Side-chain swaps in an antibody against an archaeal holo-ACP synthase

The target was holo-ACP synthase from Archaea: MKIKNKIGIGADIVRVNRFEIVKNDKKFLNKVFSKKEIEYCRNKANAAERFAAKFAGKEAVMKAFSAFNKKMNLSDVEIINKNKSPKVIIKNLKGFNINLSLSHERDYAVAFALITKE

The starting antibody Fv, numbered sequentially along each chain, was: VH: DVQLQESGPSLVKPSQTLSLTCSVTGDSISKDFWSWIRKFPGNRLEYMGYVYPYGLTSYNPSLKSRISITRDTSKNQYYLDLNSVTTEDTATYYCANLADNYWGQGTLVTVSA VL: DIVLTQSPATLSVTPGNSVSLSCRASQSVENSLHWYQQKSHESPRLLIKYASTRESGIPSRFSGSGSGTDFTLSINSVETEDFGMYFCQQQFTVIATFGGGTKLEIK

All structures and outcomes here come from predictions, with nothing measured.

The first trial, light E30S, ranked about the same as the starting design. Neither glutamate nor serine at this CDR-L1 position made steady contact with the target, which probably explains why the charge mattered so little. The starting design remained the parent sequence, the best so far and the base for the next swap.

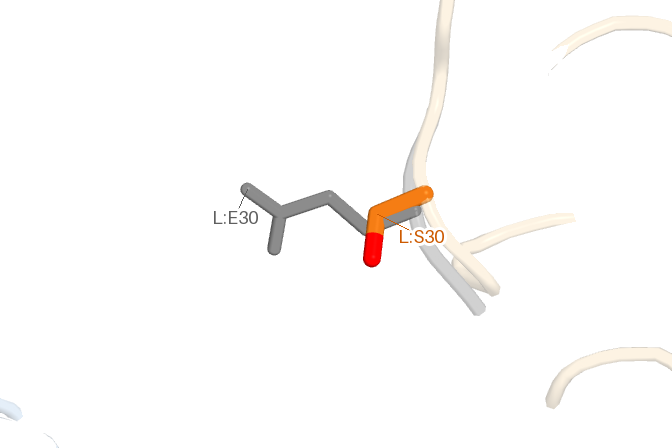
Light E30S, with no target residue near enough to draw; close-ups show the old side chain in gray, the new one in orange and target residues in blue. Only one of the repeated predictions is pictured each time, with dashes for its possible hydrogen bonds; a bond that most other predictions lack is treated as absent in the text.

Heavy F33L and light V94F, made together, were predicted to improve binding. In CDR-H1, the smaller leucine lay against target I21, where phenylalanine had touched V22. In CDR-L3, the new ring reached target N24 as well as D25. Heavy Y50 also gained contact with target V22 and F28, and heavy Y52 with R18, while heavy D32 lost its packing on R18. The aromatic side chains may have settled better against the target's helices, though this trial could not divide the credit. Both swaps entered the parent sequence.

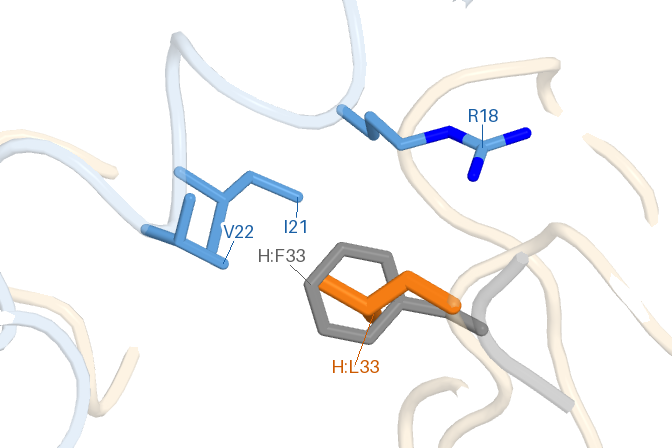
Heavy F33L with target R18, I21 and V22.

Light Q91R left the ranking essentially unchanged. The CDR-L3 glutamine had rested on target I21, whereas arginine only grazed E20, forming no salt bridge despite the opposite charges. The swap was set aside.

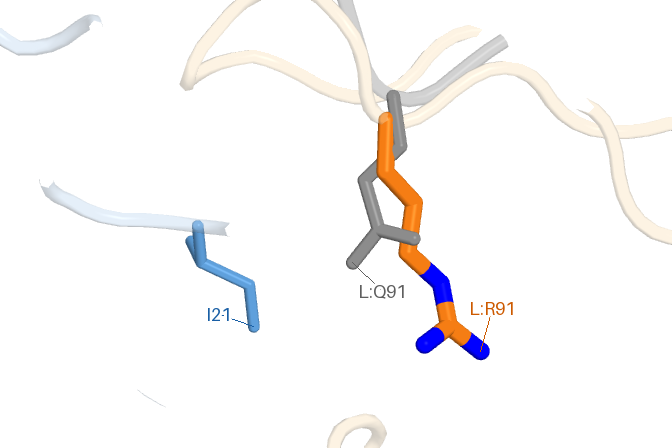
Light Q91R with target I21.

Heavy Y52F was computed to be favorable and was kept. This CDR-H2 ring sat among target R18, F19, F28 and F55, and without its hydroxyl it also reached V22. Heavy T57 gained a backbone hydrogen bond to target K31, while heavy L56 lost contact with target K31 and V32. Burying a hydroxyl without a partner is costly, so this largely nonpolar patch plausibly suited phenylalanine better.

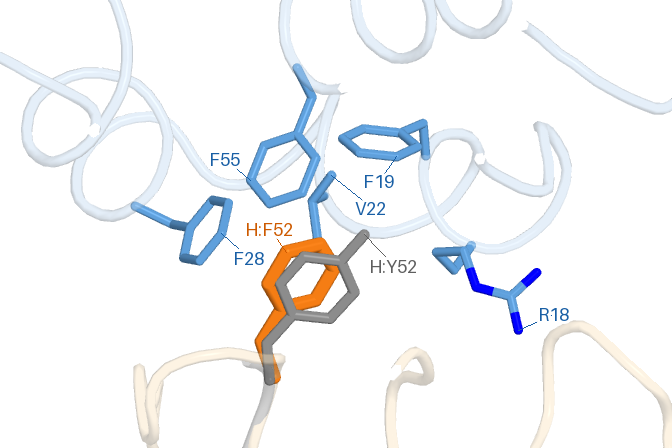
Heavy Y52F with target R18, F19, V22, F28 and F55.

Reverting light F94V gave a design predicted to bind more weakly. Valine still touched target D25 and also met N24, so its own contacts did not explain the drop. Elsewhere, heavy L56 regained target K31, but heavy Y50 left target F28 and the heavy T57 hydrogen bond disappeared. The result suggested that light F94 had contributed to the earlier gain, and it stayed.

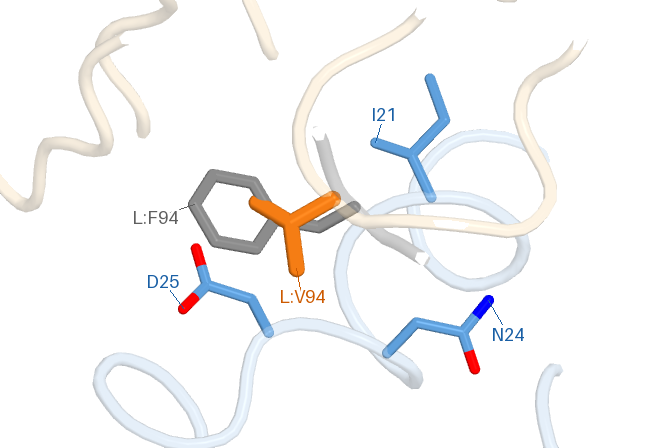
Light F94V with target I21, N24 and D25.

Pairing heavy K31R with light F94D made no clear difference. Arginine kept the CDR-H1 salt bridge to target D12 and hydrogen-bonded to I13 and R18 through backbone atoms, though it lay near the positive target K63. Light D94 put a negative charge beside target D25, and light Y50 picked up E20. Gains and costs may have cancelled, or both may have been small. Neither swap was kept.

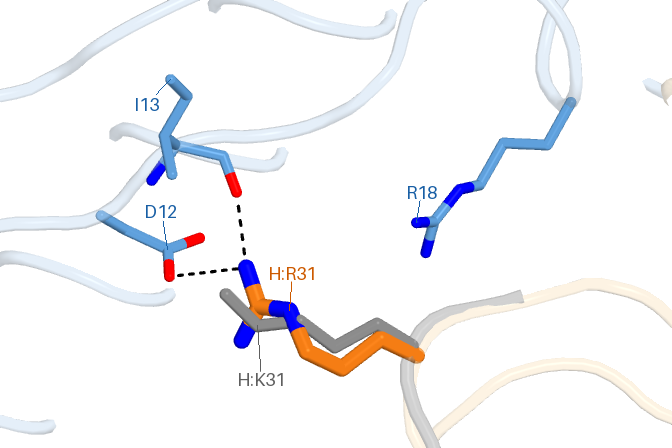
Heavy K31R with target D12, I13 and R18.

Heavy D32Y with heavy Y50M ranked far worse and was dropped. In the parent sequence, heavy D32 formed a salt bridge with target R18, while heavy Y50 covered V22 and F28 and hydrogen-bonded to D25. The swaps removed that charge and that phenol ring, but the variant could not be placed reliably on the target, leaving its contacts unknown.

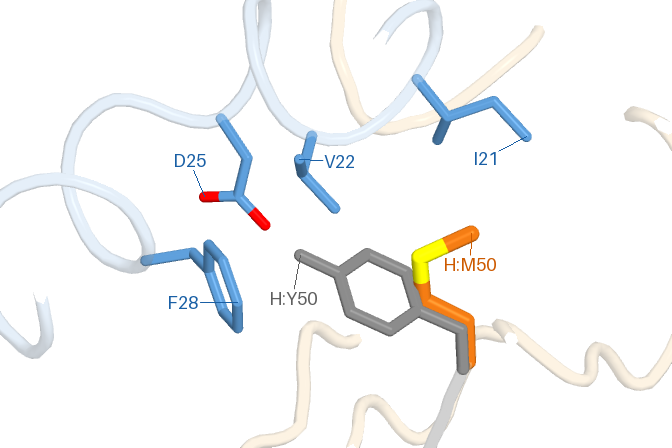
Heavy Y50M, overlaid on the parent sequence's pose, with target I21, V22, D25 and F28.

On its own, heavy D32S ranked level with the parent sequence and was not adopted. Serine gave up the salt bridge and only brushed target R18. That bridge therefore seemed dispensable, pointing to the bulk of a tyrosine here, or the loss of heavy Y50, as likelier causes of the previous result.

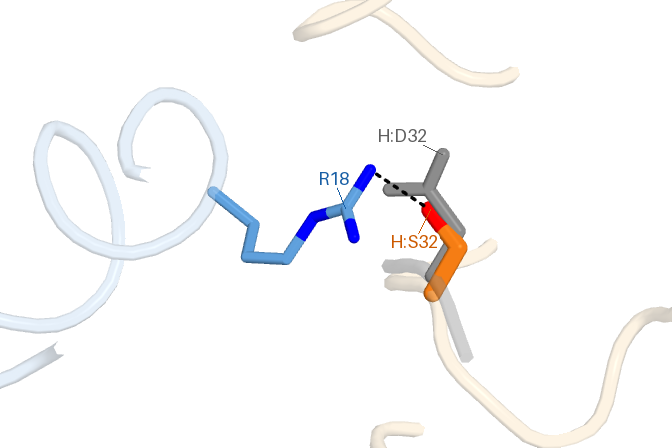
Heavy D32S with target R18.

Heavy Y54W was predicted to impair binding severely. The CDR-H2 tyrosine had nestled against target F55, E59, M62 and L74, with a hydrogen bond to E59. Tryptophan lost that bond and the F55 contact. Heavy F52 also slipped off target V22, and heavy T57 lost its hydrogen bond. The site appeared to favor both the size of tyrosine and its hydroxyl, so tyrosine stayed.

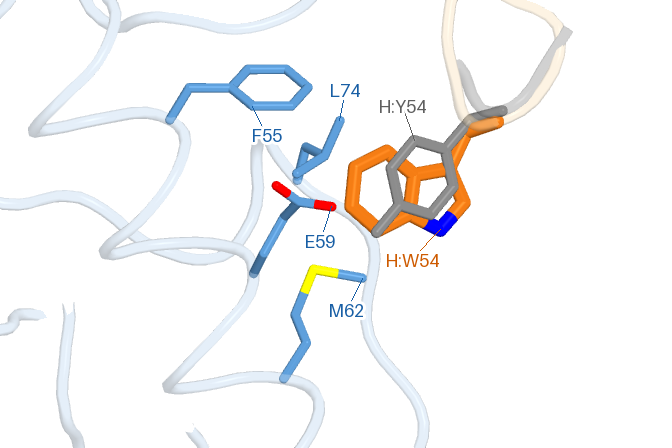
Heavy Y54W with target F55, E59, M62 and L74.

The combination of heavy S58D, light Q91R and light I95P ranked better and became the parent sequence. The contacts offered no clear reason. In CDR-H2, heavy D58 traded a hydrogen bond to target D25 for packing against D25 and K27, bringing like charges together, although the nearby lysine may have offset this. Light R91 gave up packing on target I21 and a backbone hydrogen bond to N24, while light 95 had no steady contact before or after.

Heavy L56 gained target K31 and light Y50 gained E20, while the heavy F52 contact with V22 and the heavy T57 bond were lost. Proline may have stiffened CDR-L3, but only light Q91R had been tried alone, with little effect.

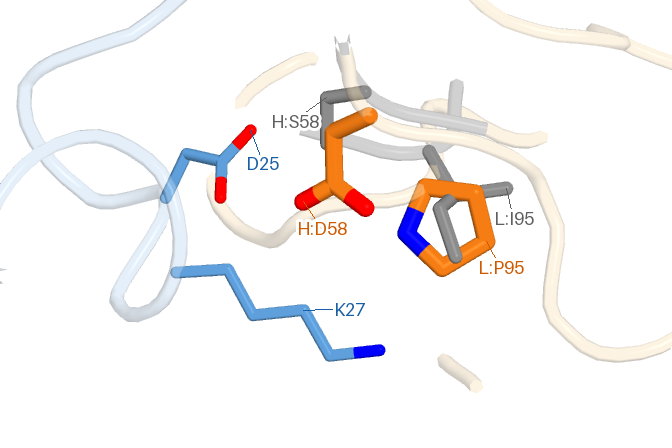
Heavy S58D and light I95P with target D25 and K27.

Light Y50V plus light R91Y was computed to be roughly neutral. Valine in CDR-L2 lost the contact with target E20, and the new tyrosine in CDR-L3 took it up. One ring may simply have stood in for the other. The parent sequence was unchanged.

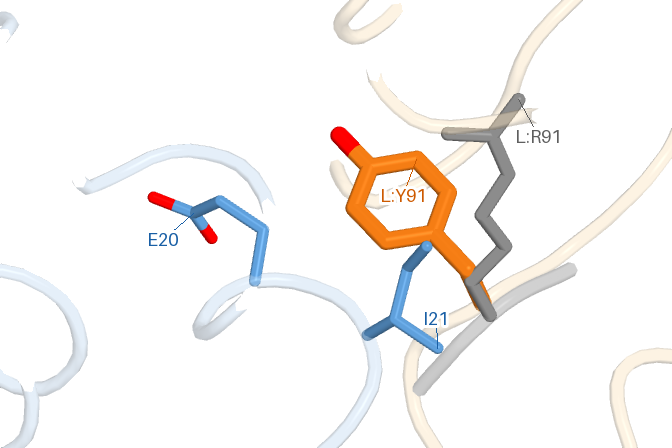
Light R91Y with target E20 and I21.

Heavy L33Y, Y50K and D100W together were computed to be strongly unfavorable and were discarded. No dependable pose emerged. The swaps enlarged the side chain facing target I21, put a charge where a ring had covered V22 and F28, and removed the CDR-H3 aspartate that made salt bridges to R15 and R18 and a hydrogen bond to N17. Any of these could have been responsible.

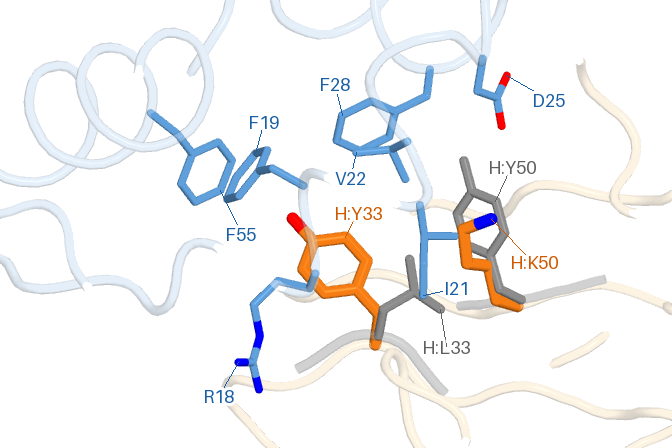
Heavy L33Y and Y50K, overlaid on the parent sequence's pose, with target R18, F19, I21, V22, D25, F28 and F55.

With heavy K31H, D32I and Y50W, the antibody was predicted to bind much more weakly. Heavy W50 preserved the tyrosine's contacts, but histidine lost the links to target D12 and I13, and isoleucine touched R18 without a salt bridge. Heavy F52 came away from target R18 and F19, and heavy Y47 replaced heavy L33 against I21. New hydrogen bonds from light S32 and H34 to target E20 suggested a shifted pose, and did not make up for the losses. None of the swaps was kept.

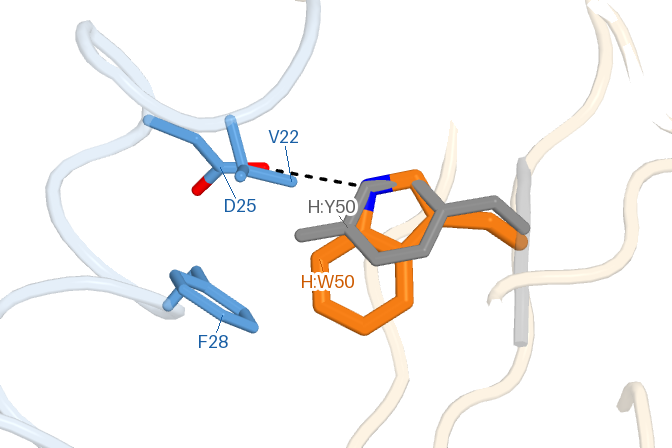
Heavy Y50W with target V22, D25 and F28.

Heavy K31L, L33F and F52D ranked far below the parent sequence and were rejected. The position of the antibody was too uncertain to read contacts from. Leucine could not replace the salt bridge to target D12, and aspartate would be costly to bury among F19, F28 and F55. Those seemed likelier causes than heavy F33, which the starting design had accommodated.

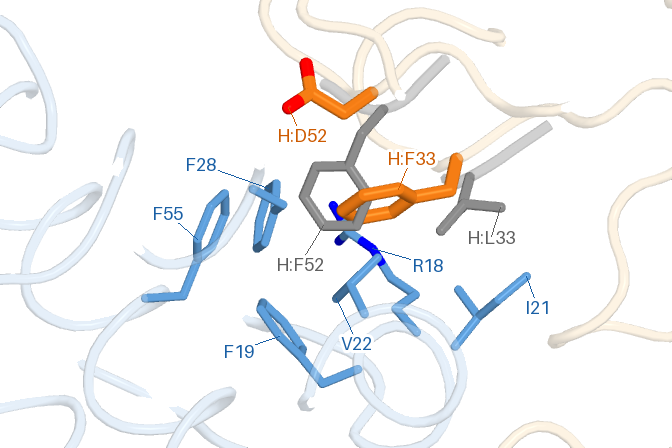
Heavy L33F and F52D with target R18, F19, I21, V22, F28 and F55.

Heavy F52W with heavy L56E was predicted to impair binding. Tryptophan kept the ring's contacts and added target V22, while glutamate touched target K31 without a salt bridge and lost F28. Heavy K31 lost its bridge to target D12 and heavy D100 its bond to N17, despite new contacts with R18, I21 and E20 elsewhere. The bigger ring may have displaced its neighbors, or the charge may have been a poor substitute for leucine. Neither went forward.

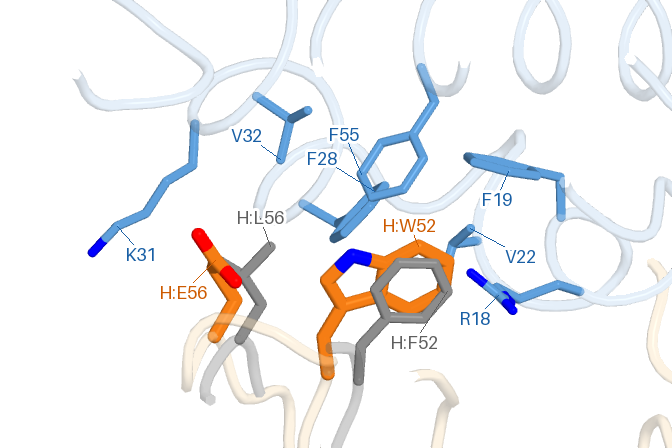
Heavy F52W and L56E with target R18, F19, V22, F28, K31, V32 and F55.

Heavy Y54F, heavy L98W and light F92Y together ranked much worse and were left out. Heavy F54 kept its packing but could not hydrogen-bond to target E59, which instead paired with heavy K31. In CDR-H3, heavy W98 lay more fully against target I21, while neighboring heavy A99 lost N17. Light Y92 retained the backbone bond to target N24. The missing E59 bond echoed heavy Y54W, though the bulk of heavy W98 could also have been to blame.

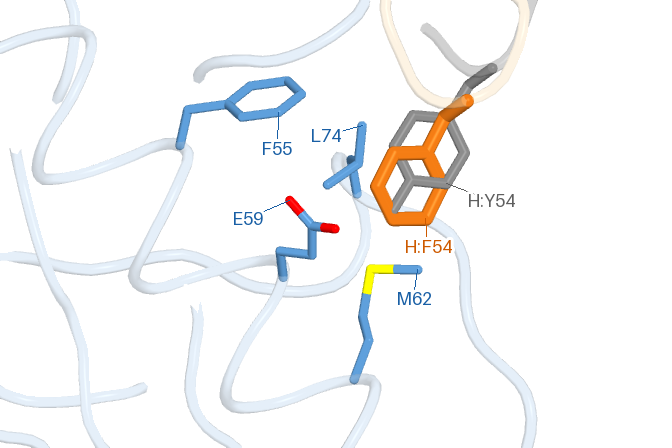
Heavy Y54F with target F55, E59, M62 and L74.

Light L33V had no appreciable effect on the ranking and was not retained. Neither side chain at this CDR-L1 position engaged the target steadily, so trimming it presumably changed little at the interface.

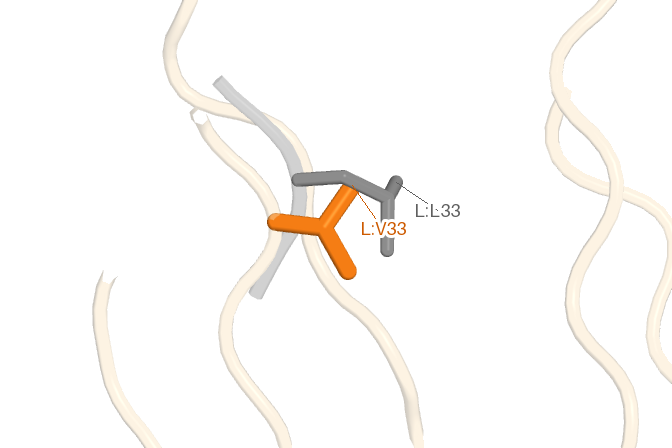
Light L33V, with no target residue near enough to draw.

Light N31S also ranked about even with the parent sequence, which stayed as it was. Neither asparagine nor serine held a steady contact, and light Y50 lost its packing on target E20, suggesting that this contact counted for little.

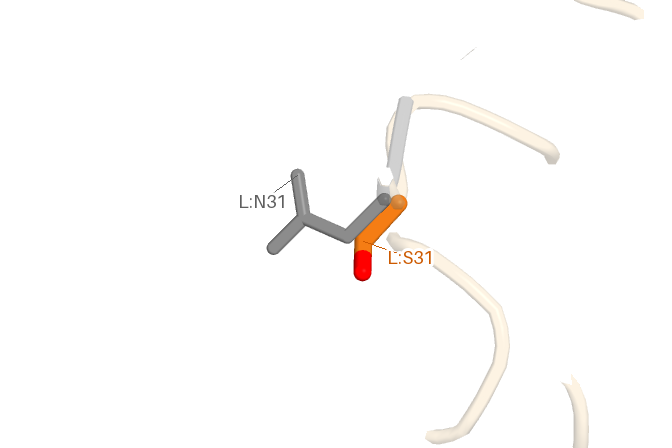
Light N31S, with no target residue near enough to draw.

The best design carried heavy F33L, Y52F and S58D with light Q91R, V94F and I95P. It had a confidently modelled interface and was predicted to bind far more tightly than the starting design.

Its sequence was: VH: DVQLQESGPSLVKPSQTLSLTCSVTGDSISKDLWSWIRKFPGNRLEYMGYVFPYGLTDYNPSLKSRISITRDTSKNQYYLDLNSVTTEDTATYYCANLADNYWGQGTLVTVSA VL: DIVLTQSPATLSVTPGNSVSLSCRASQSVENSLHWYQQKSHESPRLLIKYASTRESGIPSRFSGSGSGTDFTLSINSVETEDFGMYFCQQRFTFPATFGGGTKLEIK

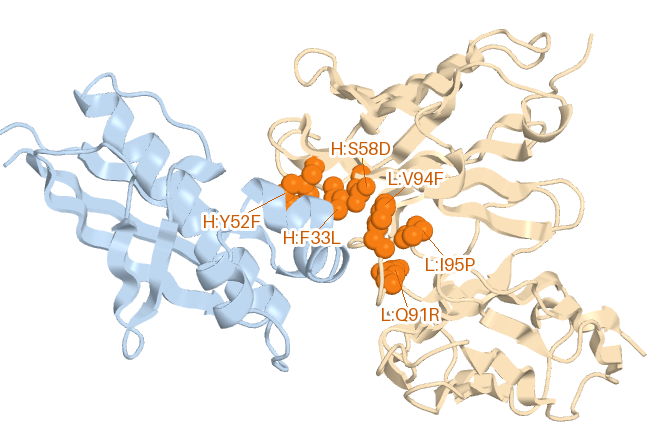
The final complex, with the target in pale blue, the antibody in pale orange and side chains that differ from the start as orange spheres.

Against this target, the predictions favored an interface carried mainly by the heavy chain. The clearest preferences were phenylalanine at heavy 52, among target F19, F28 and F55, and tyrosine at heavy 54, hydrogen-bonded to target E59. Around them, the best design kept heavy Y50 over target V22 and F28, with leucines at heavy 33 and 56 against I21 and F28. It also kept a long positive side chain at heavy 31 for target D12, and an aspartate at heavy 100 for R15 and R18. Support for these surrounding positions came only from combined swaps, as it did for heavy D58 and light P95.

On the light chain, phenylalanine was preferred to valine at position 94, although aspartate was tolerated alongside heavy K31R. Light 30, 31, 33 and 91 accepted the substitutions tried, and heavy 32 accepted serine. The predictions argued against tryptophan at heavy 54 and, less directly, against enlarging the rings at heavy 50 and 52, placing charges on the target's aromatic patch, or giving up the bonds to target D12 and E59.